# Designing a nanobody against a SnoaL-like protein

The target is a SnoaL-like domain-containing protein from Pseudomonadota.

Target sequence: MNNAKQLLFAYLESIRDPRAAGALFADDGVLELPYLKSLGIDGRAQGPKAIEGFIASLLAKVPDFAFRNVRLLIETPEQVFAEYEVEALVPSTGKIYRQLYAGRLVARDGKILLLREALDTMAAAHAFSTAQPN

Starting nanobody, numbered sequentially along the chain: EVQLVESGGGVVQPGGSLRLSCAASGFTFSSYDMSWVRQAPGKGPEWVSSIQANDGRTLYADSVKGRFTISRDNSKNTLYLQMNSLRPEDTALYYCAKEGKYYPGIDYSSQGTLVTVSS

In silico complex, binder last:
Amino acid sequence: MNNAKQLLFAYLESIRDPRAAGALFADDGVLELPYLKSLGIDGRAQGPKAIEGFIASLLAKVPDFAFRNVRLLIETPEQVFAEYEVEALVPSTGKIYRQLYAGRLVARDGKILLLREALDTMAAAHAFSTAQPN
Amino acid sequence: EVQLVESGGGVVQPGGSLRLSCAASGFTFSSYDMSWVRQAPGKGPEWVSSIQANDGRTLYADSVKGRFTISRDNSKNTLYLQMNSLRPEDTALYYCAKEGKYYPGIDYSSQGTLVTVSS
């Protein structure tokens, strides 16, 4: 694994293996979902071990979480911007989490330095809560 | 506001046990997933364990699986970490953390309690 495109596909394909997904990141590498702040969440994890924990928590809530419909939109050897989707049951709410992510990945020395994702926070709030957002 | 206060850290010999407690206030404890994270000197943070609010399911990092047990007592607003068969590599500052309700991610974390396993 050595360029941004390869790292993105490895990450997306590894999402159901938190340790493997976390290991794709540099020691100072960051996974961040900055729009989660509107839900009261600091959506940032730095380093492979913290990222493993973040992904493990996601899989605990959405056991069938898997990415599909990956569309690579902008690509250089060092950066990629892509869209990718999830559609999976959230057992605790009985609702389907349906999401379109947009992700920018920055590669450094065959590792992920940054994966920064945007998402629809209303879709997240709806799927993960029994209360309706207004 | 949100407060998380740990206790139970200290110095222990290899093979020993410690039980960490984390008293929570300022939020509805029973509604939030909770985690333990540790940071060894000179290293980055390492996720240790999590427990879900919805069904009590527990998750562990491979490095502690079989030795550590996370639990919670919602009637006391308290999170626990039972650490058995401690090793020198478990030496770290241990934090408890409140996860976000509507998506995974640490919302708030404590100052930490030091665990030293001296060989």

All structures and binding effects here are computed predictions that experiments would have to confirm.

## 1. Glycine 100 to aspartate

Judge the design that changes glycine 100 to aspartate: does predicted binding drop?

Result: Yes, it drops. Gly100, in the nanobody's third binding loop (CDR3), only grazes target Ile41 and Lys61. With aspartate, no reliable binding pose emerges, perhaps because a charge sits poorly beside the hydrophobic Ile41. The starting design remains the current lead.

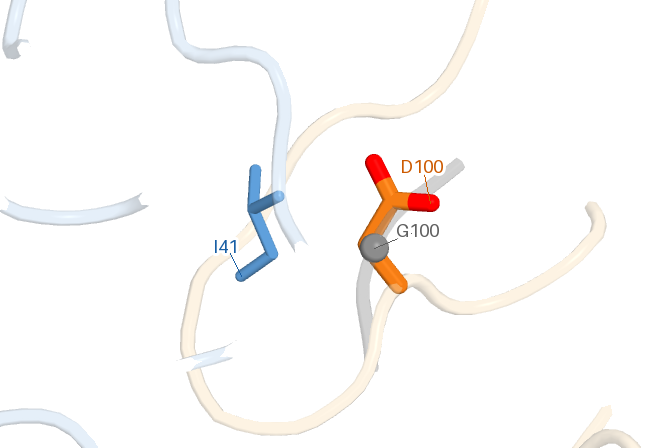
Glycine 100 to aspartate near target Ile41, with the old residue gray, the new one orange and the target's blue. In every panel, a dashed line is a polar contact in that particular model; the discussion ignores those that don't recur across predictions.

## 2. Glycine 100 to tyrosine

Up, down, or flat: predicted binding after changing glycine 100 to tyrosine?

Result: Flat. Tyr100 rests against target Ile41 and hydrogen-bonds to the backbone of Asp42, while its own backbone bonds to target Lys61. Losses elsewhere, including binder Asp62's salt bridge to target Arg19, may cancel these gains. The edit is not kept.

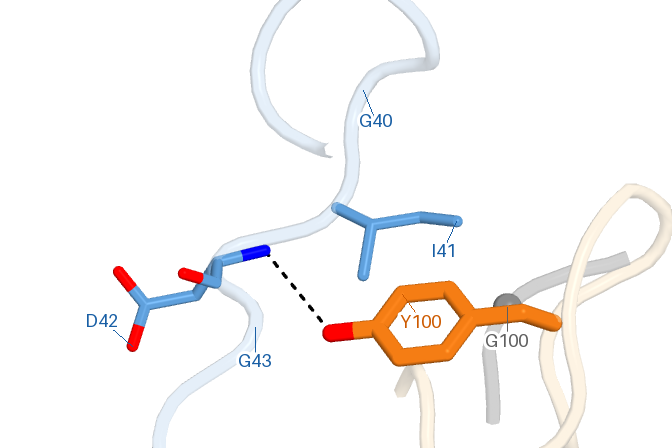
Glycine 100 to tyrosine, with target Gly40, Ile41, Asp42 and Gly43.

## 3. Positions 33, 102 and 104

If we change aspartate 33 to asparagine, tyrosine 102 to phenylalanine and proline 104 to phenylalanine, does predicted binding suffer?

Result: Yes, it suffers. In the current lead, Asp33 forms a salt bridge with target Lys61, Tyr102 touches target Leu39, Ala125 and Ser129, and Pro104 fits against the target helix at Ser57, Leu58 and Lys61. The variant cannot be placed with confidence. Lost charge or added bulk could be responsible, but the edits cannot be separated.

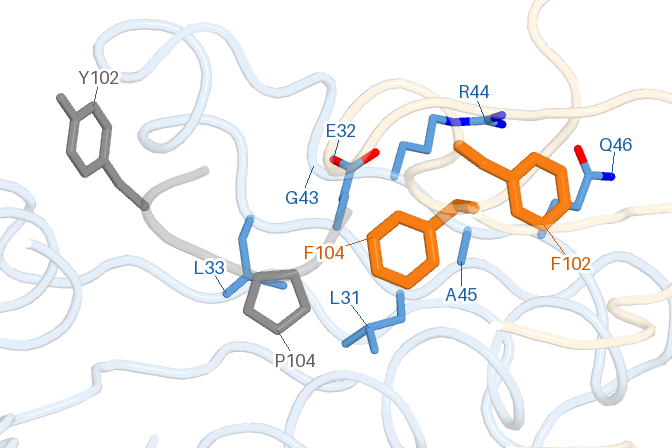
Proline 104 and tyrosine 102 to phenylalanine, overlaid on the earlier pose, with target residues including Leu33, Arg44 and Gln46.

## 4. Glycine 100 to serine

Can changing glycine 100 to serine beat the current lead's predicted binding?

Result: No, it ties. Ser100 makes fuller contact with target Ile41 and binder Pro104 reaches target Phe128, but binder Tyr103 loses target Tyr97. The trade appears even, and glycine stays.

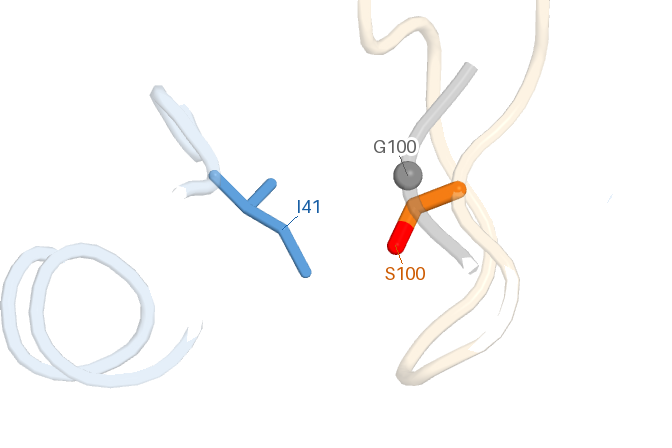
Glycine 100 to serine beside target Ile41.

## 5. Positions 33, 52 and 100

Judge aspartate 33 to tryptophan, glutamine 52 to tyrosine and glycine 100 to methionine together: does modelled binding drop?

Result: Yes, it drops. All three residues grow, including Gln52, which lies against target Ala60, and the charge that pairs with target Lys61 disappears. No convincing complex forms, possibly through crowding, the missing salt bridge or both.

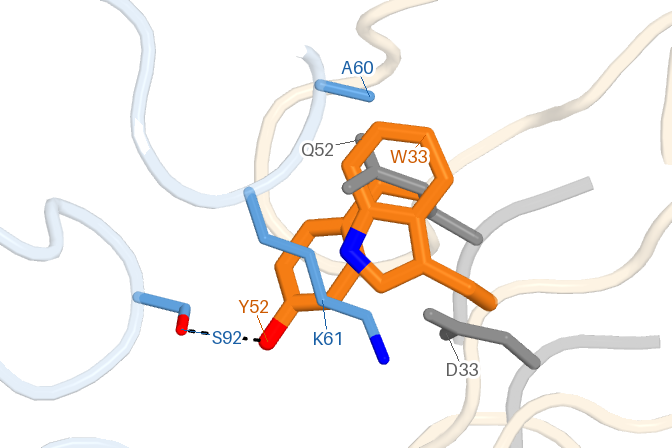
Aspartate 33 to tryptophan and glutamine 52 to tyrosine, with target Ala60, Lys61 and Ser92.

## 6. Tyrosine 102 to leucine

Up, down, or flat: computed binding after changing tyrosine 102 to leucine?

Result: Up. Leucine keeps the contacts with target Leu39 and Ser129 but gives up Ala125. Binder Pro104 gains target Phe128 and binder Ile106 gains target Gly53, while some other contacts lapse. A wholly nonpolar side chain may suit the surface around target Leu39 better than one tipped with a hydroxyl. This design becomes the current lead.

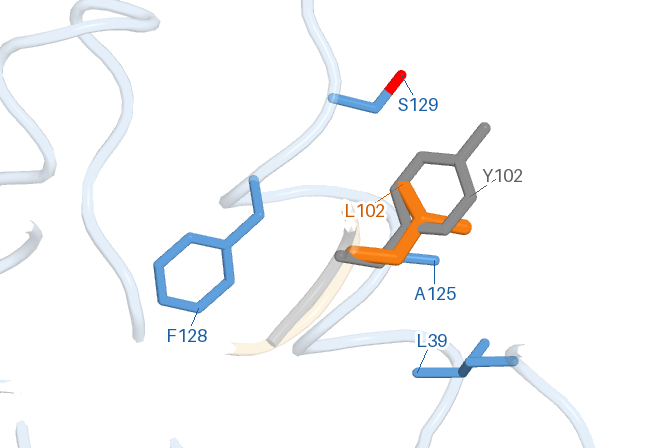
Tyrosine 102 to leucine, with target Leu39, Ala125, Phe128 and Ser129.

## 7. Leucine 102 to glutamate

If we change leucine 102 to glutamate, does predicted binding suffer?

Result: Yes, it suffers. Glu102 still touches target Leu39, trading Ser129 for Ala125, but finds no salt bridge. Holding an unpaired charge against nonpolar residues probably costs more than the contacts gained elsewhere repay. Leucine stays.

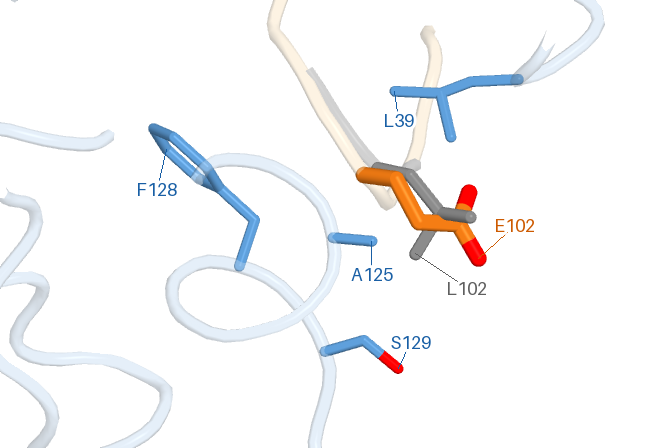
Leucine 102 to glutamate, with target Leu39, Ala125, Phe128 and Ser129.

## 8. Positions 54, 57 and 103

Can a design changing asparagine 54 to isoleucine, arginine 57 to serine and tyrosine 103 to valine out-bind the current lead?

Result: No, it is predicted to fall far short. Binder Asn54 only brushes target Ser92, and Arg57 leans on target Ala60. Tyr103, however, nestles among target Leu33, Leu36, Tyr97, Leu119, Ala124 and Phe128 and hydrogen-bonds to target Tyr101. Valine has neither that reach nor a hydroxyl, which may explain the lack of a dependable pose, though the other edits could contribute.

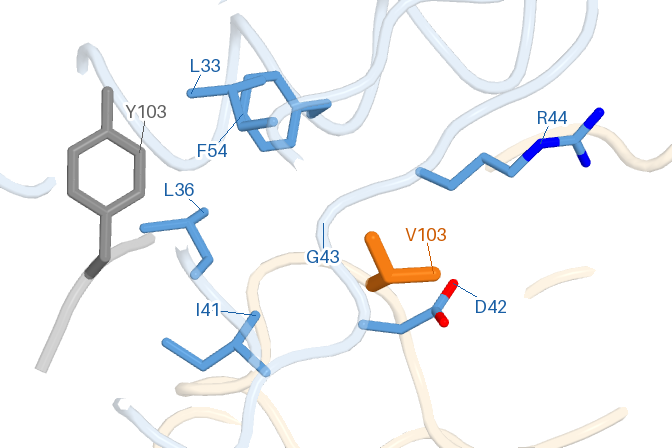
Tyrosine 103 to valine, overlaid on the earlier pose, with target residues including Leu33, Leu36 and Phe54.

## 9. Aspartate 33 to tryptophan

Judge aspartate 33 to tryptophan on its own: does predicted binding drop?

Result: Yes, it drops steeply. Asp33, in the nanobody's first binding loop, both lies against target Lys61 and pairs with its charge. Bulky, neutral tryptophan cannot make that salt bridge, a likely reason the model finds no secure placement.

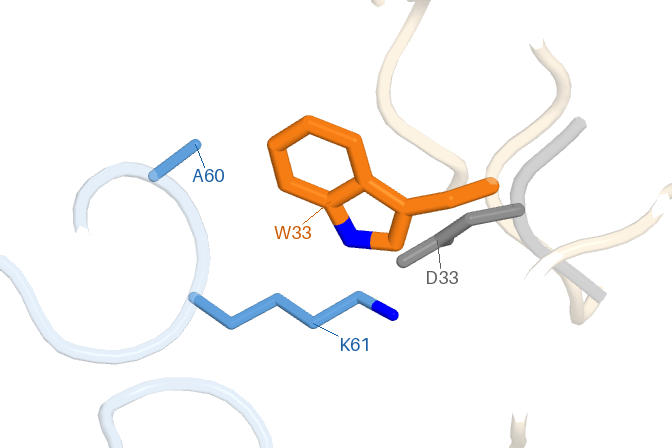
Aspartate 33 to tryptophan, with target Ala60 and Lys61.

## 10. Tyrosine 108 to asparagine

Up, down, or flat: expected binding after changing tyrosine 108 to asparagine?

Result: Far down. Tyr108, at the end of CDR3, touches target Ala45 and hydrogen-bonds to the backbone of target Ala50. Asparagine is probably too short to do both, and the pose becomes uncertain.

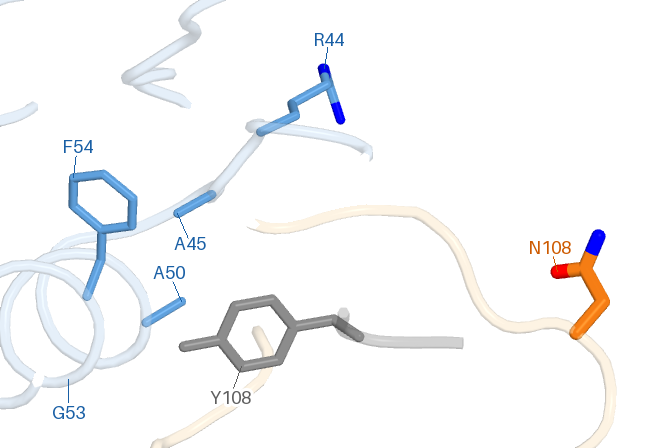
Tyrosine 108 to asparagine, overlaid on the earlier pose, with target residues including Ala45, Ala50 and Phe54.

## 11. Positions 59, 99 and 104

If we change leucine 59 to tyrosine, glutamate 99 to methionine and proline 104 to serine, does modelled binding suffer?

Result: Yes, severely. Binder Leu59 skims target Ala56 and Ala60, Glu99 bonds with target Ser57 and Lys61, and Pro104 presses against target Leu58, Lys61 and Phe128. The variant yields no trustworthy complex. Losing proline's rigid, nonpolar ring is one plausible cause, but this design isolates none.

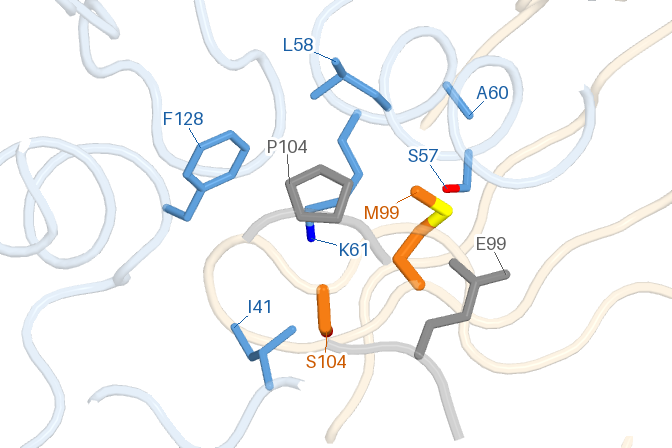
Proline 104 to serine and glutamate 99 to methionine, with target residues including Ser57, Leu58, Lys61 and Phe128.

## 12. Isoleucine 106 to aspartate

Can changing isoleucine 106 to aspartate beat the current lead's predicted binding?

Result: No, it falls far short. Ile106 covers target Gly53, where the absence of a side chain exposes the helix surface. A carboxylate would probably shed water there without finding a partner, and no reliable pose remains.

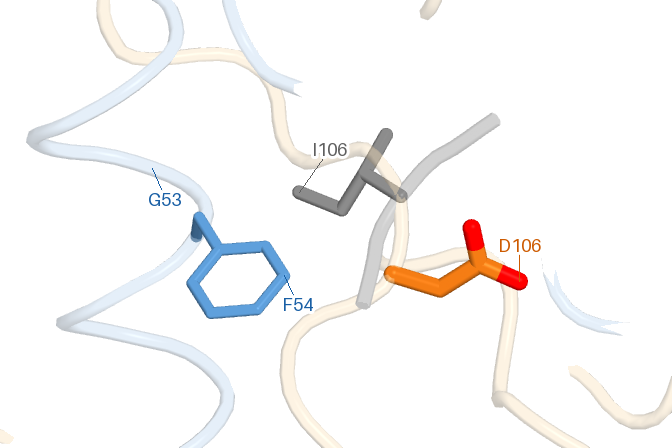
Isoleucine 106 to aspartate, with target Gly53 and Phe54.

## 13. Positions 32, 102 and 104

Judge tyrosine 32 to threonine, leucine 102 to lysine and proline 104 to phenylalanine together: does computed binding drop?

Result: Yes, it drops sharply. Binder Tyr32 has no lasting target contact, whereas Leu102 and Pro104 meet hydrophobic target residues, including Leu39 and Leu58. The variant has no clear docking position. A charge at 102 or a large ring at 104 could each be disruptive.

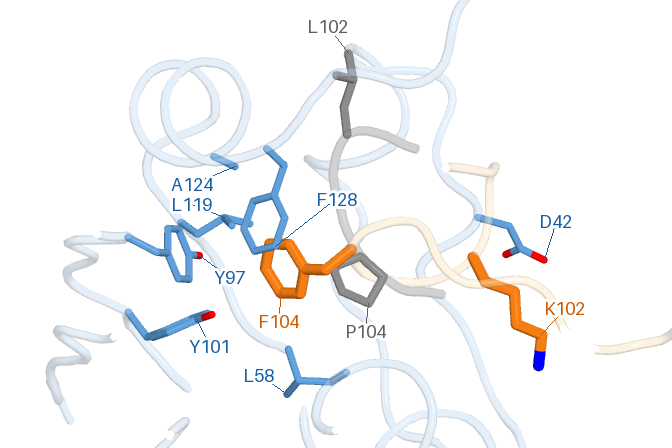
Proline 104 to phenylalanine and leucine 102 to lysine, with target residues including Leu58, Tyr97 and Phe128.

## 14. Positions 52, 54 and 99

Up, down, or flat: predicted binding after changing glutamine 52 to isoleucine, asparagine 54 to aspartate and glutamate 99 to methionine?

Result: Far up. In the second binding loop, Ile52 settles onto target Ala60, which glutamine only grazes, and Asp54 replaces a faint touch on target Ser92 with a salt bridge to Lys61. Met99 gives up glutamate's bonds to target Ser57 and Lys61.

In effect, the lysine swaps one acidic partner for another while nonpolar contact grows next door. That may explain the gain, although no single edit can claim it. All three pass into the current lead.

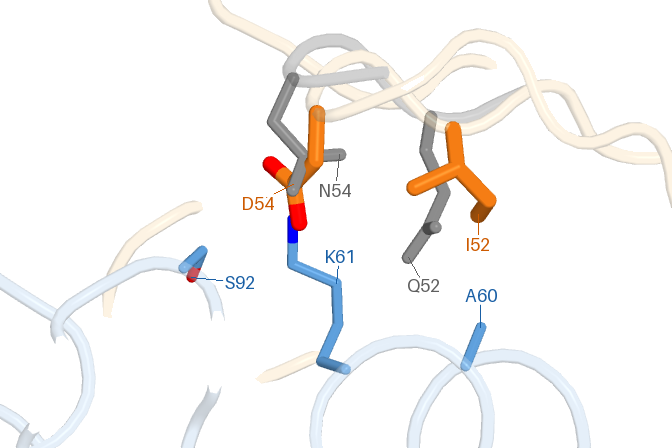
Glutamine 52 to isoleucine and asparagine 54 to aspartate, with target Ala60, Lys61 and Ser92.

## 15. Methionine 99 to leucine

If we change methionine 99 to leucine, does predicted binding suffer?

Result: No, it holds steady. Both side chains merely brush target Ser57, so the interface seems to have little means of telling them apart. Methionine stays.

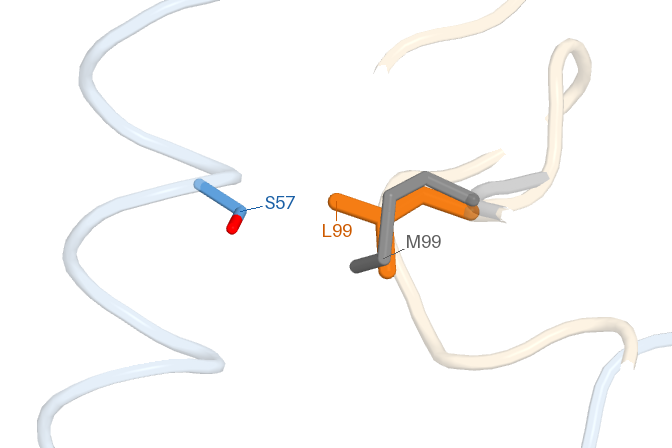
Methionine 99 to leucine beside target Ser57.

## 16. Leucine 102 to phenylalanine

Can a design changing leucine 102 to phenylalanine out-bind the current lead?

Result: No, it is predicted to tie. Leu102 now touches target Leu39 and Ala125. Phenylalanine keeps both and adds Ser129, while binder Pro45 loses its packing against target Ala50. Either hydrophobic side chain appears to serve, and leucine is retained.

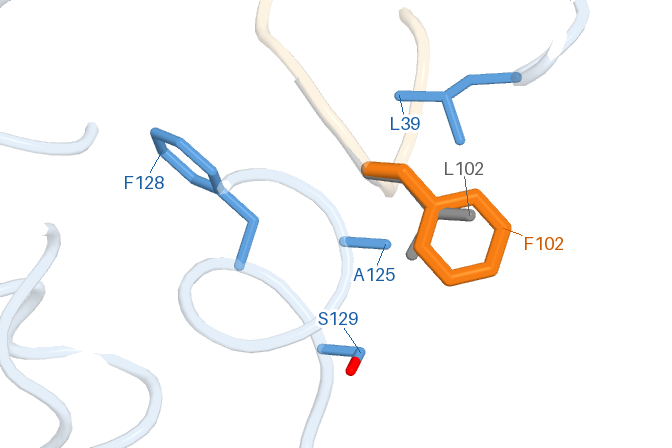
Leucine 102 to phenylalanine, with target Leu39, Ala125, Phe128 and Ser129.

## What this target wants

Design 14 is the best overall, with far better predicted binding than the start. It carries glutamine 52 to isoleucine, asparagine 54 to aspartate, glutamate 99 to methionine and tyrosine 102 to leucine.

Final sequence: EVQLVESGGGVVQPGGSLRLSCAASGFTFSSYDMSWVRQAPGKGPEWVSSIIADDGRTLYADSVKGRFTISRDNSKNTLYLQMNSLRPEDTALYYCAKMGKLYPGIDYSSQGTLVTVSS

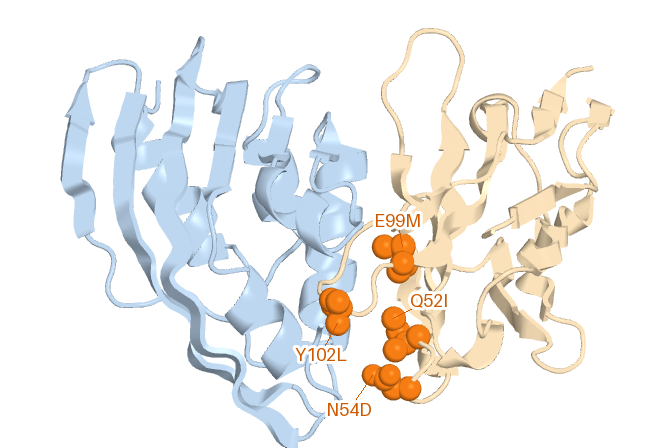
The final complex, with the target pale blue, the nanobody pale orange and the changed side chains as orange spheres.

The predictions favor a hydrophobic CDR3 tip: tyrosine at 103 to fill the target's pocket and hydrogen-bond to its Tyr101, proline at 104 against target Leu58 and Phe128, and leucine or phenylalanine at 102 beside target Leu39. They also favor aspartates at 33 and 54 around target Lys61, and nonpolar isoleucine at 52 on target Ala60. Support for binder positions 52, 54, 103 and 104 comes only from contacts and combined edits.

The nanobody's framework adds modelled contacts that no edit probes: Glu46 pairs with target Lys49, Asp62 with target Arg19, and Trp47 lies along the target helix at Gly53 and Ala56.

Binder position 99 accepts methionine or leucine, and 100 accepts glycine, serine or tyrosine. The predictions argue against acidic side chains at 100, 102 and 106, tryptophan at 33, and shrinking Tyr108 to asparagine.